# Changes to a minibinder against 3-methyl-2-oxobutanoate hydroxymethyltransferase

The target was a bacterial 3-methyl-2-oxobutanoate hydroxymethyltransferase.

Target sequence: MKLLVIIFASTIFTSTFAQNQFSEADAHKVVNIFFEGFHKGDTLLMKSVMANAIIMQTAYTDKKGRPKLNSDDPNGFLSAIANRQADQKWDERLLDYKVEIDGNLAHVWTPYEFWFNENFSHCGANSFTLAKFDDGWKIIHLIDSRRKEGCK

Starting binder sequence: MKVLLDVLIKVDGDDVDVEVKTDVPGLNAKDAEAIIDDEGNVKATVELAYPHSPEIEVEFEAKLDKIADGVFRGFVEVEIN

Predicted complex (target, then binder):
Amino acid sequence: MKLLVIIFASTIFTSTFAQNQFSEADAHKVVNIFFEGFHKGDTLLMKSVMANAIIMQTAYTDKKGRPKLNSDDPNGFLSAIANRQADQKWDERLLDYKVEIDGNLAHVWTPYEFWFNENFSHCGANSFTLAKFDDGWKIIHLIDSRRKEGCK
Amino acid sequence: MKVLLDVLIKVDGDDVDVEVKTDVPGLNAKDAEAIIDDEGNVKATVELAYPHSPEIEVEFEAKLDKIADGVFRGFVEVEIN
Repeated sequence: MKLLVIIFASTIFTSTFAQNQFSEADAHKVVNIFFEGFHKGDTLLMKSVMANAIIMQTAYTDKKGRPKLNSDDPNGFLSAIANRQADQKWDERLLDYKVEIDGNLAHVWTPYEFWFNENFSHCGANSFTLAKFDDGWKIIHLIDSRRKEGCK
Repeated sequence: MKVLLDVLIKVDGDDVDVEVKTDVPGLNAKDAEAIIDDEGNVKATVELAYPHSPEIEVEFEAKLDKIADGVFRGFVEVEIN
């Protein structure tokens, strides 16, 4: 008398998703989407990569040599983009990208030149702080410098 | 477009300090210079800008109220593109 014991082996399918880490190219995309919207006047596109509580600031030196820090209203900035006159070309040209990434935090440093109607206006650098949200990576802080001296 | 400027000028000897605020969100006065007399008659040049934008230079003449010795304040409406 042979007892056949049939053992049902339950195969557990473990799906391992290769989760791509946020890369330097991904950080470039966030900044490039922001500036695509800026250049086109597409504020919905800009807002898609801006956190709701984004902080915007500008650091500069005034004509008296005093250091200044402006806290900029993000909605006022977006309104200016949407309402600029059709004959105005606002052209922020990024000269480089330097990226640092640590988990859900990233930083992008972009030296820039700003050209208005194909004339040089000023230069500086952007400091972008990015953080991961449930619906994607967003800019949480944008501070730029601007100057007319020491450009090129 | 019309912009309202809140202008504050403090005179201390040869030093003329000009502070300007606009009523337009995001539009900041980055620099200002002025010549003012003891009656509050002013000629000023103000540089305005949004973030990531060109500078907009505005010139105006006005009479500001003297609110203290060497201190003048008033509102000035200007036109910008």

All structures and binding outcomes described here were predicted by computation, not measured.

## N28S+K30Y+D31S+A49I

The variant N28S+K30Y+D31S+A49I ranked worse than the starting design. It could not be placed reliably on the target, so its contacts were unknown. In the original binder, N28 hydrogen-bonded to target D72, while its strand neighbors K30 and D31 lay against target Y60, D62 and K63. Disturbing this strand may have been costly, but no single change could be blamed. The starting sequence remained the working design.

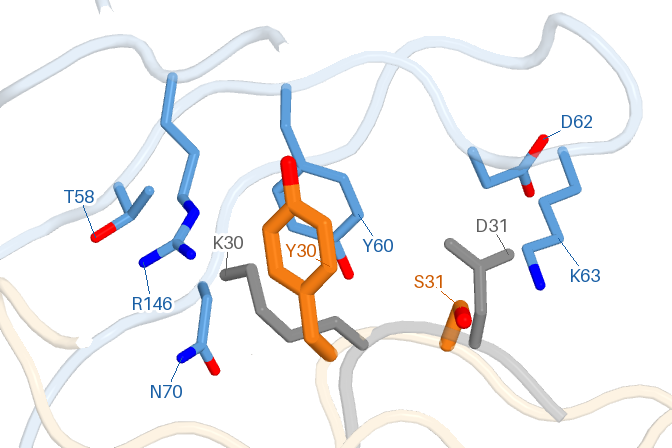
K30Y and D31S near target Y60, D62 and K63, with old side chains in gray, new ones in orange and target residues in blue. Throughout, dashed lines are the polar contacts of just the one model drawn; the text goes by what most predictions agree on, which may be fewer bonds.

## P51I

P51I was computed to be favorable. The binder's loop proline had rested against target M56, D72 and F77. Isoleucine kept these partners and also reached target L142 and D144, although binder H52 lost touch with L142. The branched hydrocarbon side chain probably filled this partly hydrophobic site more fully than the compact proline ring. P51I entered the working design.

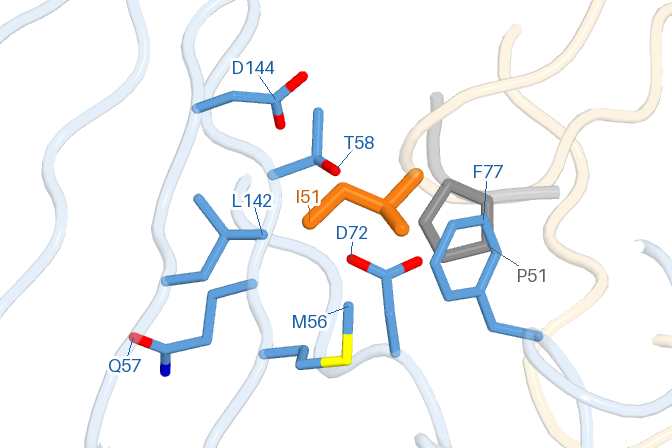
P51I among target M56, D72, F77, L142 and D144.

## N28Y

The predicted effect of N28Y was neutral. On the binder's third strand, asparagine had touched target N70 and hydrogen-bonded to D72. Tyrosine kept the first contact and traded the hydrogen bond for contact with target Y60. Aromatic packing may have offset the lost polar interaction, and the working design kept N28.

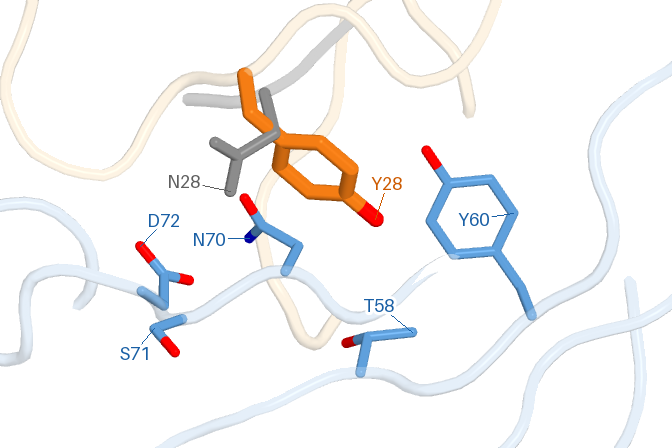
N28Y beside target Y60, N70 and D72.

## H52M

H52M was superior by the score. The binder's loop histidine had sat among target F35, F38, F77, E92 and D144, with a hydrogen bond to E92. Methionine gave up that bond and the D144 contact but added target F34 and L142. A flexible, nonpolar side chain seemed to suit this phenylalanine-lined pocket better than a polar ring. H52M was carried forward.

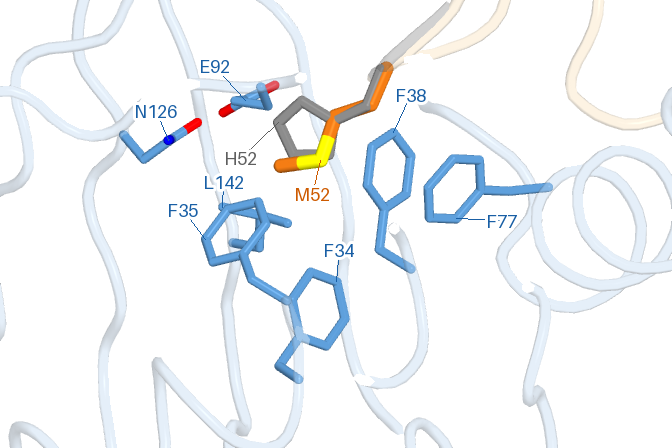
H52M among target F34, F35, F38, F77, E92 and L142.

## A49G+Y50W+I51F+M52N

Together, A49G+Y50W+I51F+M52N ranked far worse than the working design. In the binder, G49 had no steady partner, and W50 kept target A80 while losing G76, F77 and a backbone hydrogen bond to R146. Binder F51 retained the isoleucine's contacts and added target Q57, whereas N52 made only a hydrogen bond to target E92. The lost packing in the phenylalanine pocket was a plausible cause, though it was not tested alone here. None of these changes was kept.

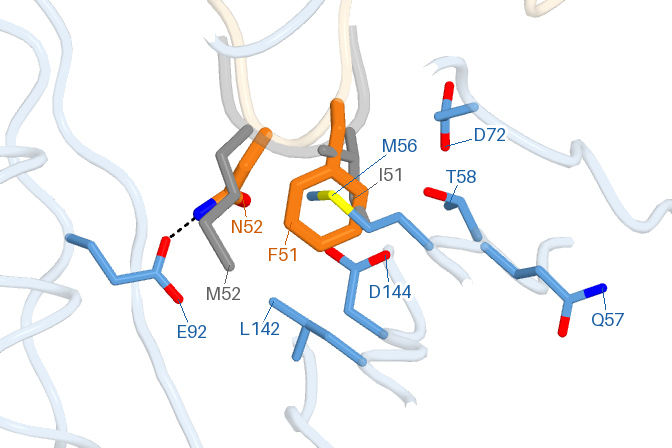
I51F and M52N near target M56, Q57, F77, E92 and L142.

## K30R+P54D+E55D+N81R

For K30R+P54D+E55D+N81R, the predicted effect was positive. Binder R30 preserved the lysine's interactions with target Y60 and N70, adding contact with T58 and a salt bridge to D72. In the binder's loop, D54 exchanged contact with target W90 and F114 for a hydrogen bond to S121, and D55 paired with target R146 as well as K148. At the binder's C-terminus, R81 turned a glancing approach into a hydrogen bond with target Q85 and a salt bridge with D87.

Better charge pairing may have explained the gain, but the credit belonged to the group. All four changes joined the working design.

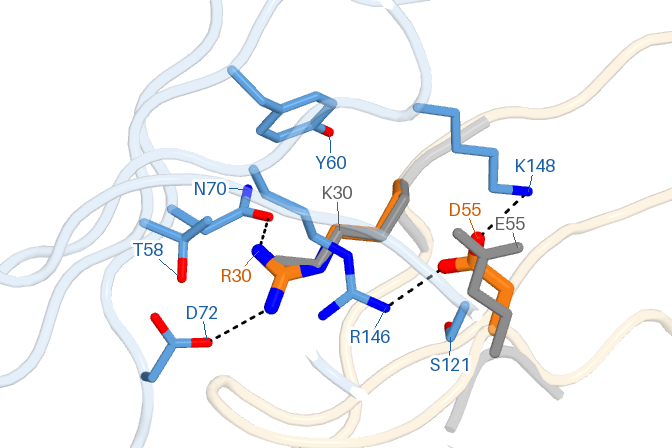
K30R and E55D with target T58, Y60, D72, R146 and K148.

## D54P

The reversion D54P ranked about level with the working design. Proline regained target W90 and F114, kept F116 and lost the hydrogen bond to S121. Aromatic contact and hydrogen bonding thus appeared interchangeable here, suggesting that P54D had contributed little to the preceding gain. Binder D54 stayed.

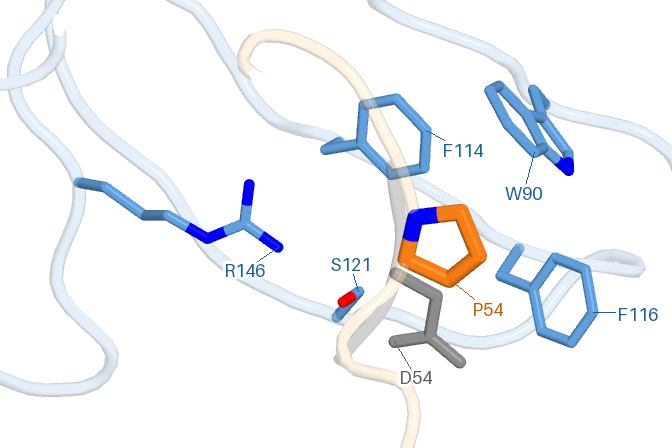
D54P near target W90, F114, F116 and S121.

## A29R+D31H+M52Y+R81K

A29R+D31H+M52Y+R81K was computed to be strongly unfavorable and was discarded. The prediction gave no dependable binding arrangement. A rigid tyrosine may have fitted poorly in the pocket occupied by binder M52, but the variant also altered the strand beside target Y60 and K63 and the residue paired with target D87.

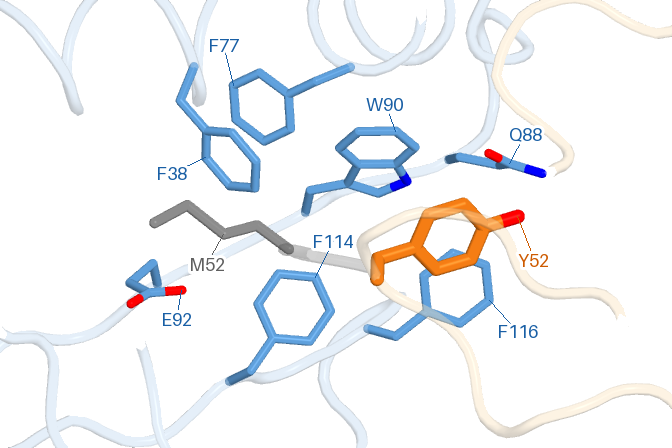
M52Y near target F38, F77, W90 and E92.

## V16L+R30E+S53I+D55E

By the score, V16L+R30E+S53I+D55E was far inferior. Its position on the target was uncertain, and it was not adopted. R30E put a negative charge where the binder had paired with target D72, making repulsion one possible explanation. The backbone hydrogen bonds from binder V16 to target K64 and from binder S53 to target R146 might also have suffered.

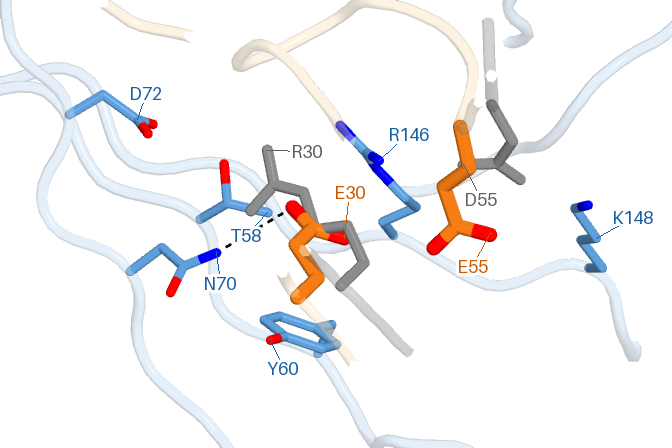
R30E and D55E near target D72, R146 and K148.

## I51N

I51N on its own ranked far worse. Asparagine still touched target M56, D72 and F77 and made hydrogen bonds to T58 and D72, but it no longer reached L142 or D144. The new bonds apparently could not repay the lost hydrophobic packing and the cost of taking an amide out of water. The working design retained I51.

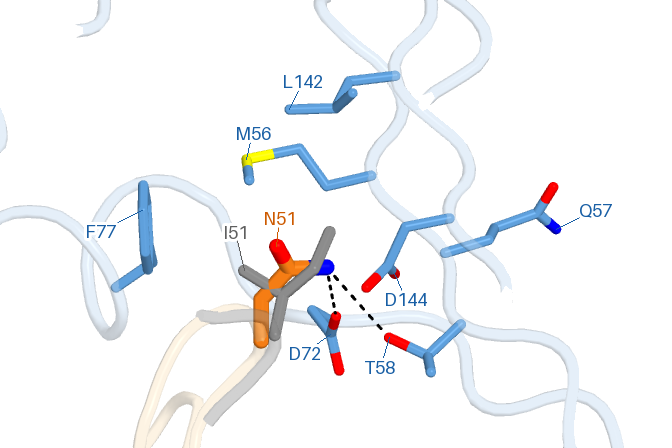
I51N among target M56, T58, D72, F77 and L142.

## R30Y+I35E+I51P+M52G

The predicted effect of R30Y+I35E+I51P+M52G was strongly negative. No trustworthy complex emerged, and the changes were dropped. Binder I35 had no steady target partner, but the other changes removed the arginine paired with target D72, undid the favorable P51I and left no side chain for the phenylalanine pocket. Any of these losses could have contributed.

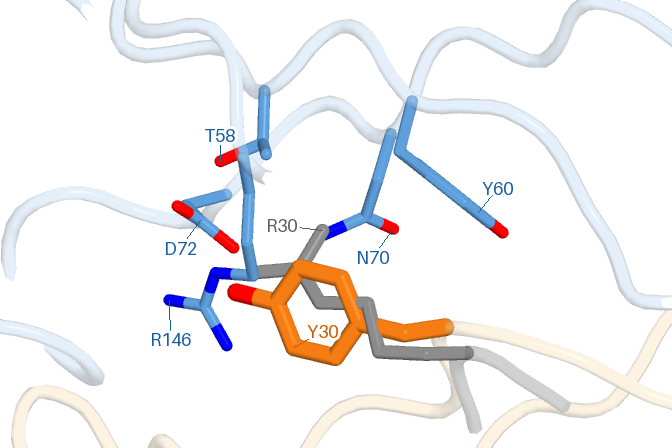
R30Y near target T58, Y60, N70 and D72.

## A29L

A29L was inferior by the score. The binder's strand alanine had only grazed target Y60, and leucine made a backbone hydrogen bond to it without adding side-chain packing. Elsewhere, salt bridges from binder D17 to target K64 and from binder R81 to target D87 disappeared. The added bulk may have shifted the binder, although the local contacts offered no clear explanation. A29 was kept.

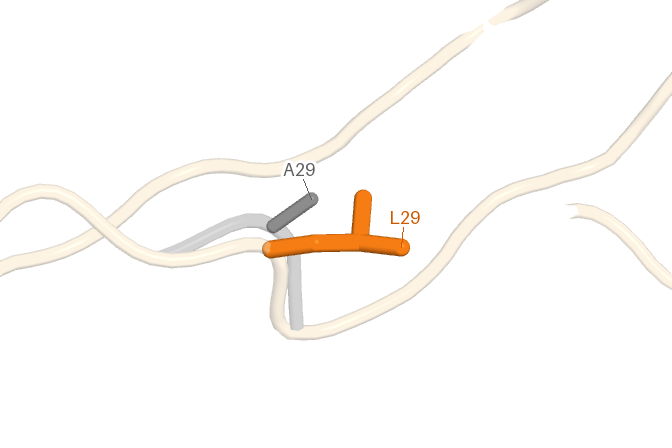
A29L on the binder, with no target residue close enough to be drawn.

## R30Q

R30Q was computed to be unfavorable. Glutamine kept the packing and backbone hydrogen bond with target Y60, and it replaced a like-charge approach to target R146 with a hydrogen bond. However, it lost target T58, N70 and the salt bridge to D72. Arginine's reach and charge seemed to outweigh any repulsion from R146, so the binder kept R30.

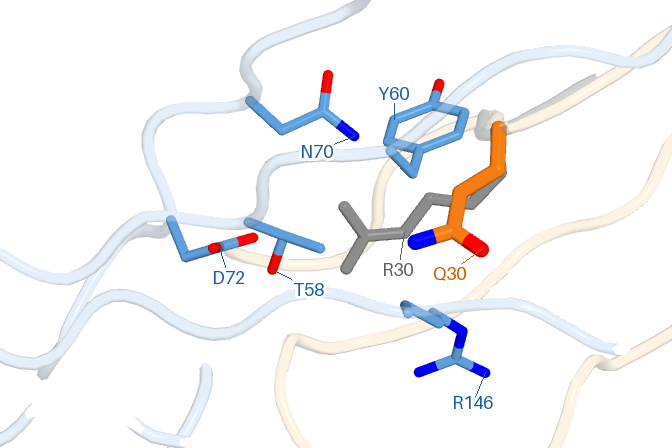
R30Q with target T58, Y60, N70, D72 and R146.

## M52V

With M52V, the design ranked far worse. It had no reliably predicted placement on the target. Valine is hydrophobic but short and branched near the backbone, so it probably could not reach target F34, F35 and F38 as methionine had. The pocket appeared to need length and shape as well as nonpolar character, and binder M52 remained.

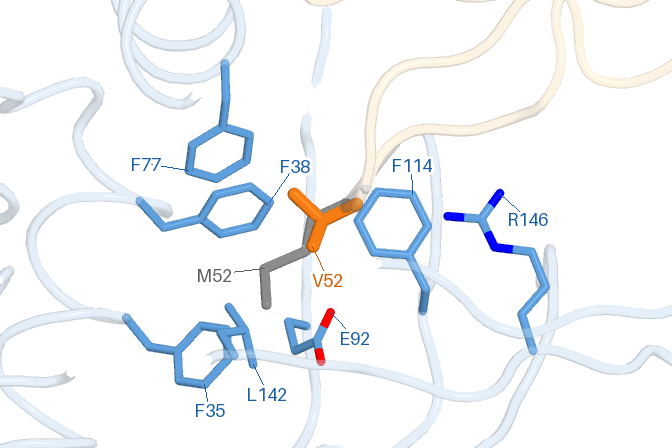
M52V near target F35, F38, F77 and L142.

## N28D

N28D had a large negative predicted effect. Aspartate hydrogen-bonded to target N70, but the former hydrogen bond to target D72 gave way to two negative charges close together. Binder R30 also lost its hydrogen bond to N70. Since aspartate resembles asparagine in size and the much larger tyrosine had been tolerated, charge was the likely problem. The change was rejected.

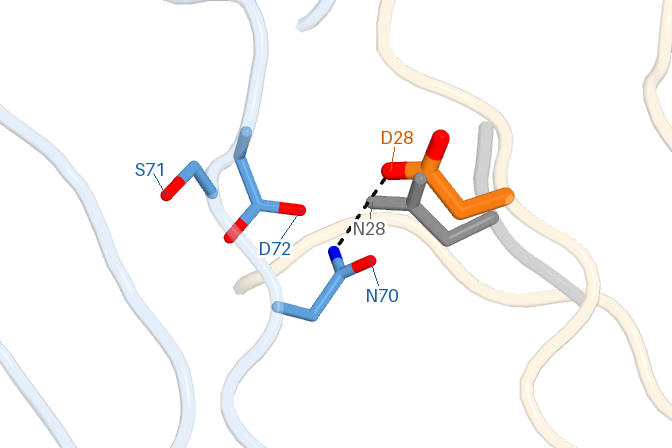
N28D beside target N70, S71 and D72.

## D17E+G26V+N28L+D55Q

The combination D17E+G26V+N28L+D55Q was far inferior by the score and was set aside. Its binding geometry could not be resolved with confidence. D55Q removed the charge that had paired with target R146 and K148, and N28L removed the amide bonded to target D72. D17E lengthened the partner of target K64 and R66, while G26V may have strained a binder loop. Their effects could not be separated.

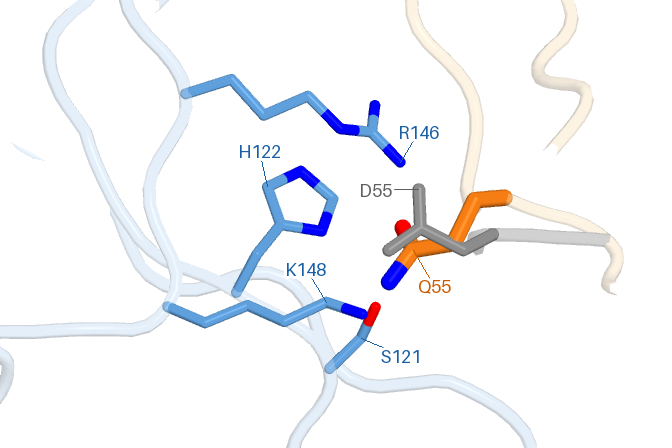
D55Q near target R146 and K148, with the variant laid onto the earlier design's pose.

## A49P

A49P was computed to be highly unfavorable. The variant yielded no credible pose, a result that the alanine's faint contact with target R146 did not explain. Proline restricts the backbone and lacks an amide hydrogen, so it may have distorted the binder strand leading into the loop that bears I51 and M52. Alanine was retained.

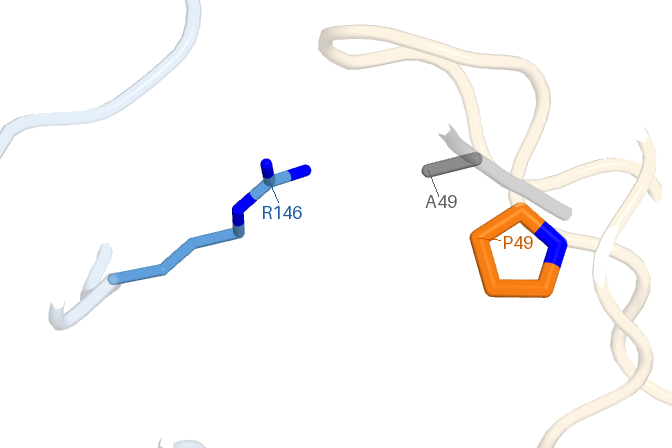
A49P near target R146.

## P25A+E47R+Y50F+D55S

P25A+E47R+Y50F+D55S ranked far below the working design and was not kept. Binder A25 still touched target D73, but R47 replaced a salt bridge to target K63 with a like-charge encounter. Binder F50 exchanged target F77 for G76 and lost its backbone hydrogen bond to R146. Binder S55 offered only a hydrogen bond to target R146 in place of salt bridges to R146 and K148. Poorer charge matching was a reasonable inference, though no change was isolated.

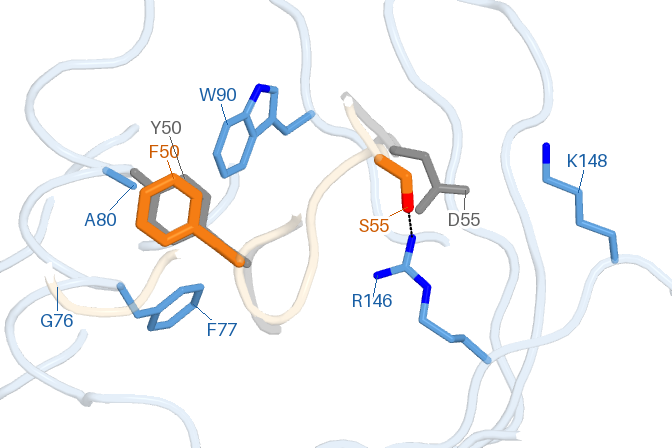
Y50F and D55S near target G76, F77, A80, R146 and K148.

## The final design

The best design carried K30R+P51I+H52M+P54D+E55D+N81R. It ranked far better than the starting binder, and its interface was predicted with confidence.

Final binder sequence: MKVLLDVLIKVDGDDVDVEVKTDVPGLNARDAEAIIDDEGNVKATVELAYIMSDDIEVEFEAKLDKIADGVFRGFVEVEIR

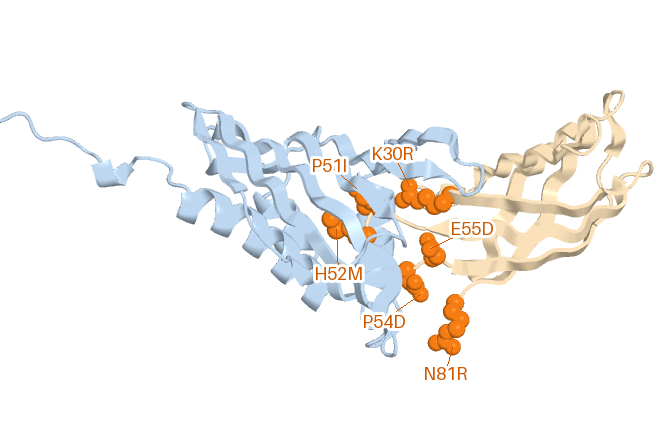
The final complex, with the target in pale blue, the binder in pale orange and side chains that differ from the start as orange spheres.

## What the predictions favored for this target

The clearest preferences lay in the binder's loop. Position 52 favored the long, flexible, nonpolar methionine in the pocket formed by target F34, F35, F38, F77 and L142. Position 51 favored isoleucine against target M56, F77 and L142. Valine at 52 and asparagine at 51 each carried a large predicted penalty.

Around this core, the predictions favored complementary charges. Target D72 was well served by arginine at binder position 30 and an uncharged residue at 28, either asparagine or tyrosine. The best design also placed binder D55 against target R146 and K148, binder E47 against target K63, and binder R81 against target D87, although these pairs were never tested singly. Binder position 54 accepted aspartate or proline.

The predictions argued against a negative charge at binder position 28, glutamine at 30, leucine at 29 and proline at 49. Even positions that scarcely met the target could matter, and new hydrogen bonds did not make up for lost packing at the hydrophobic core.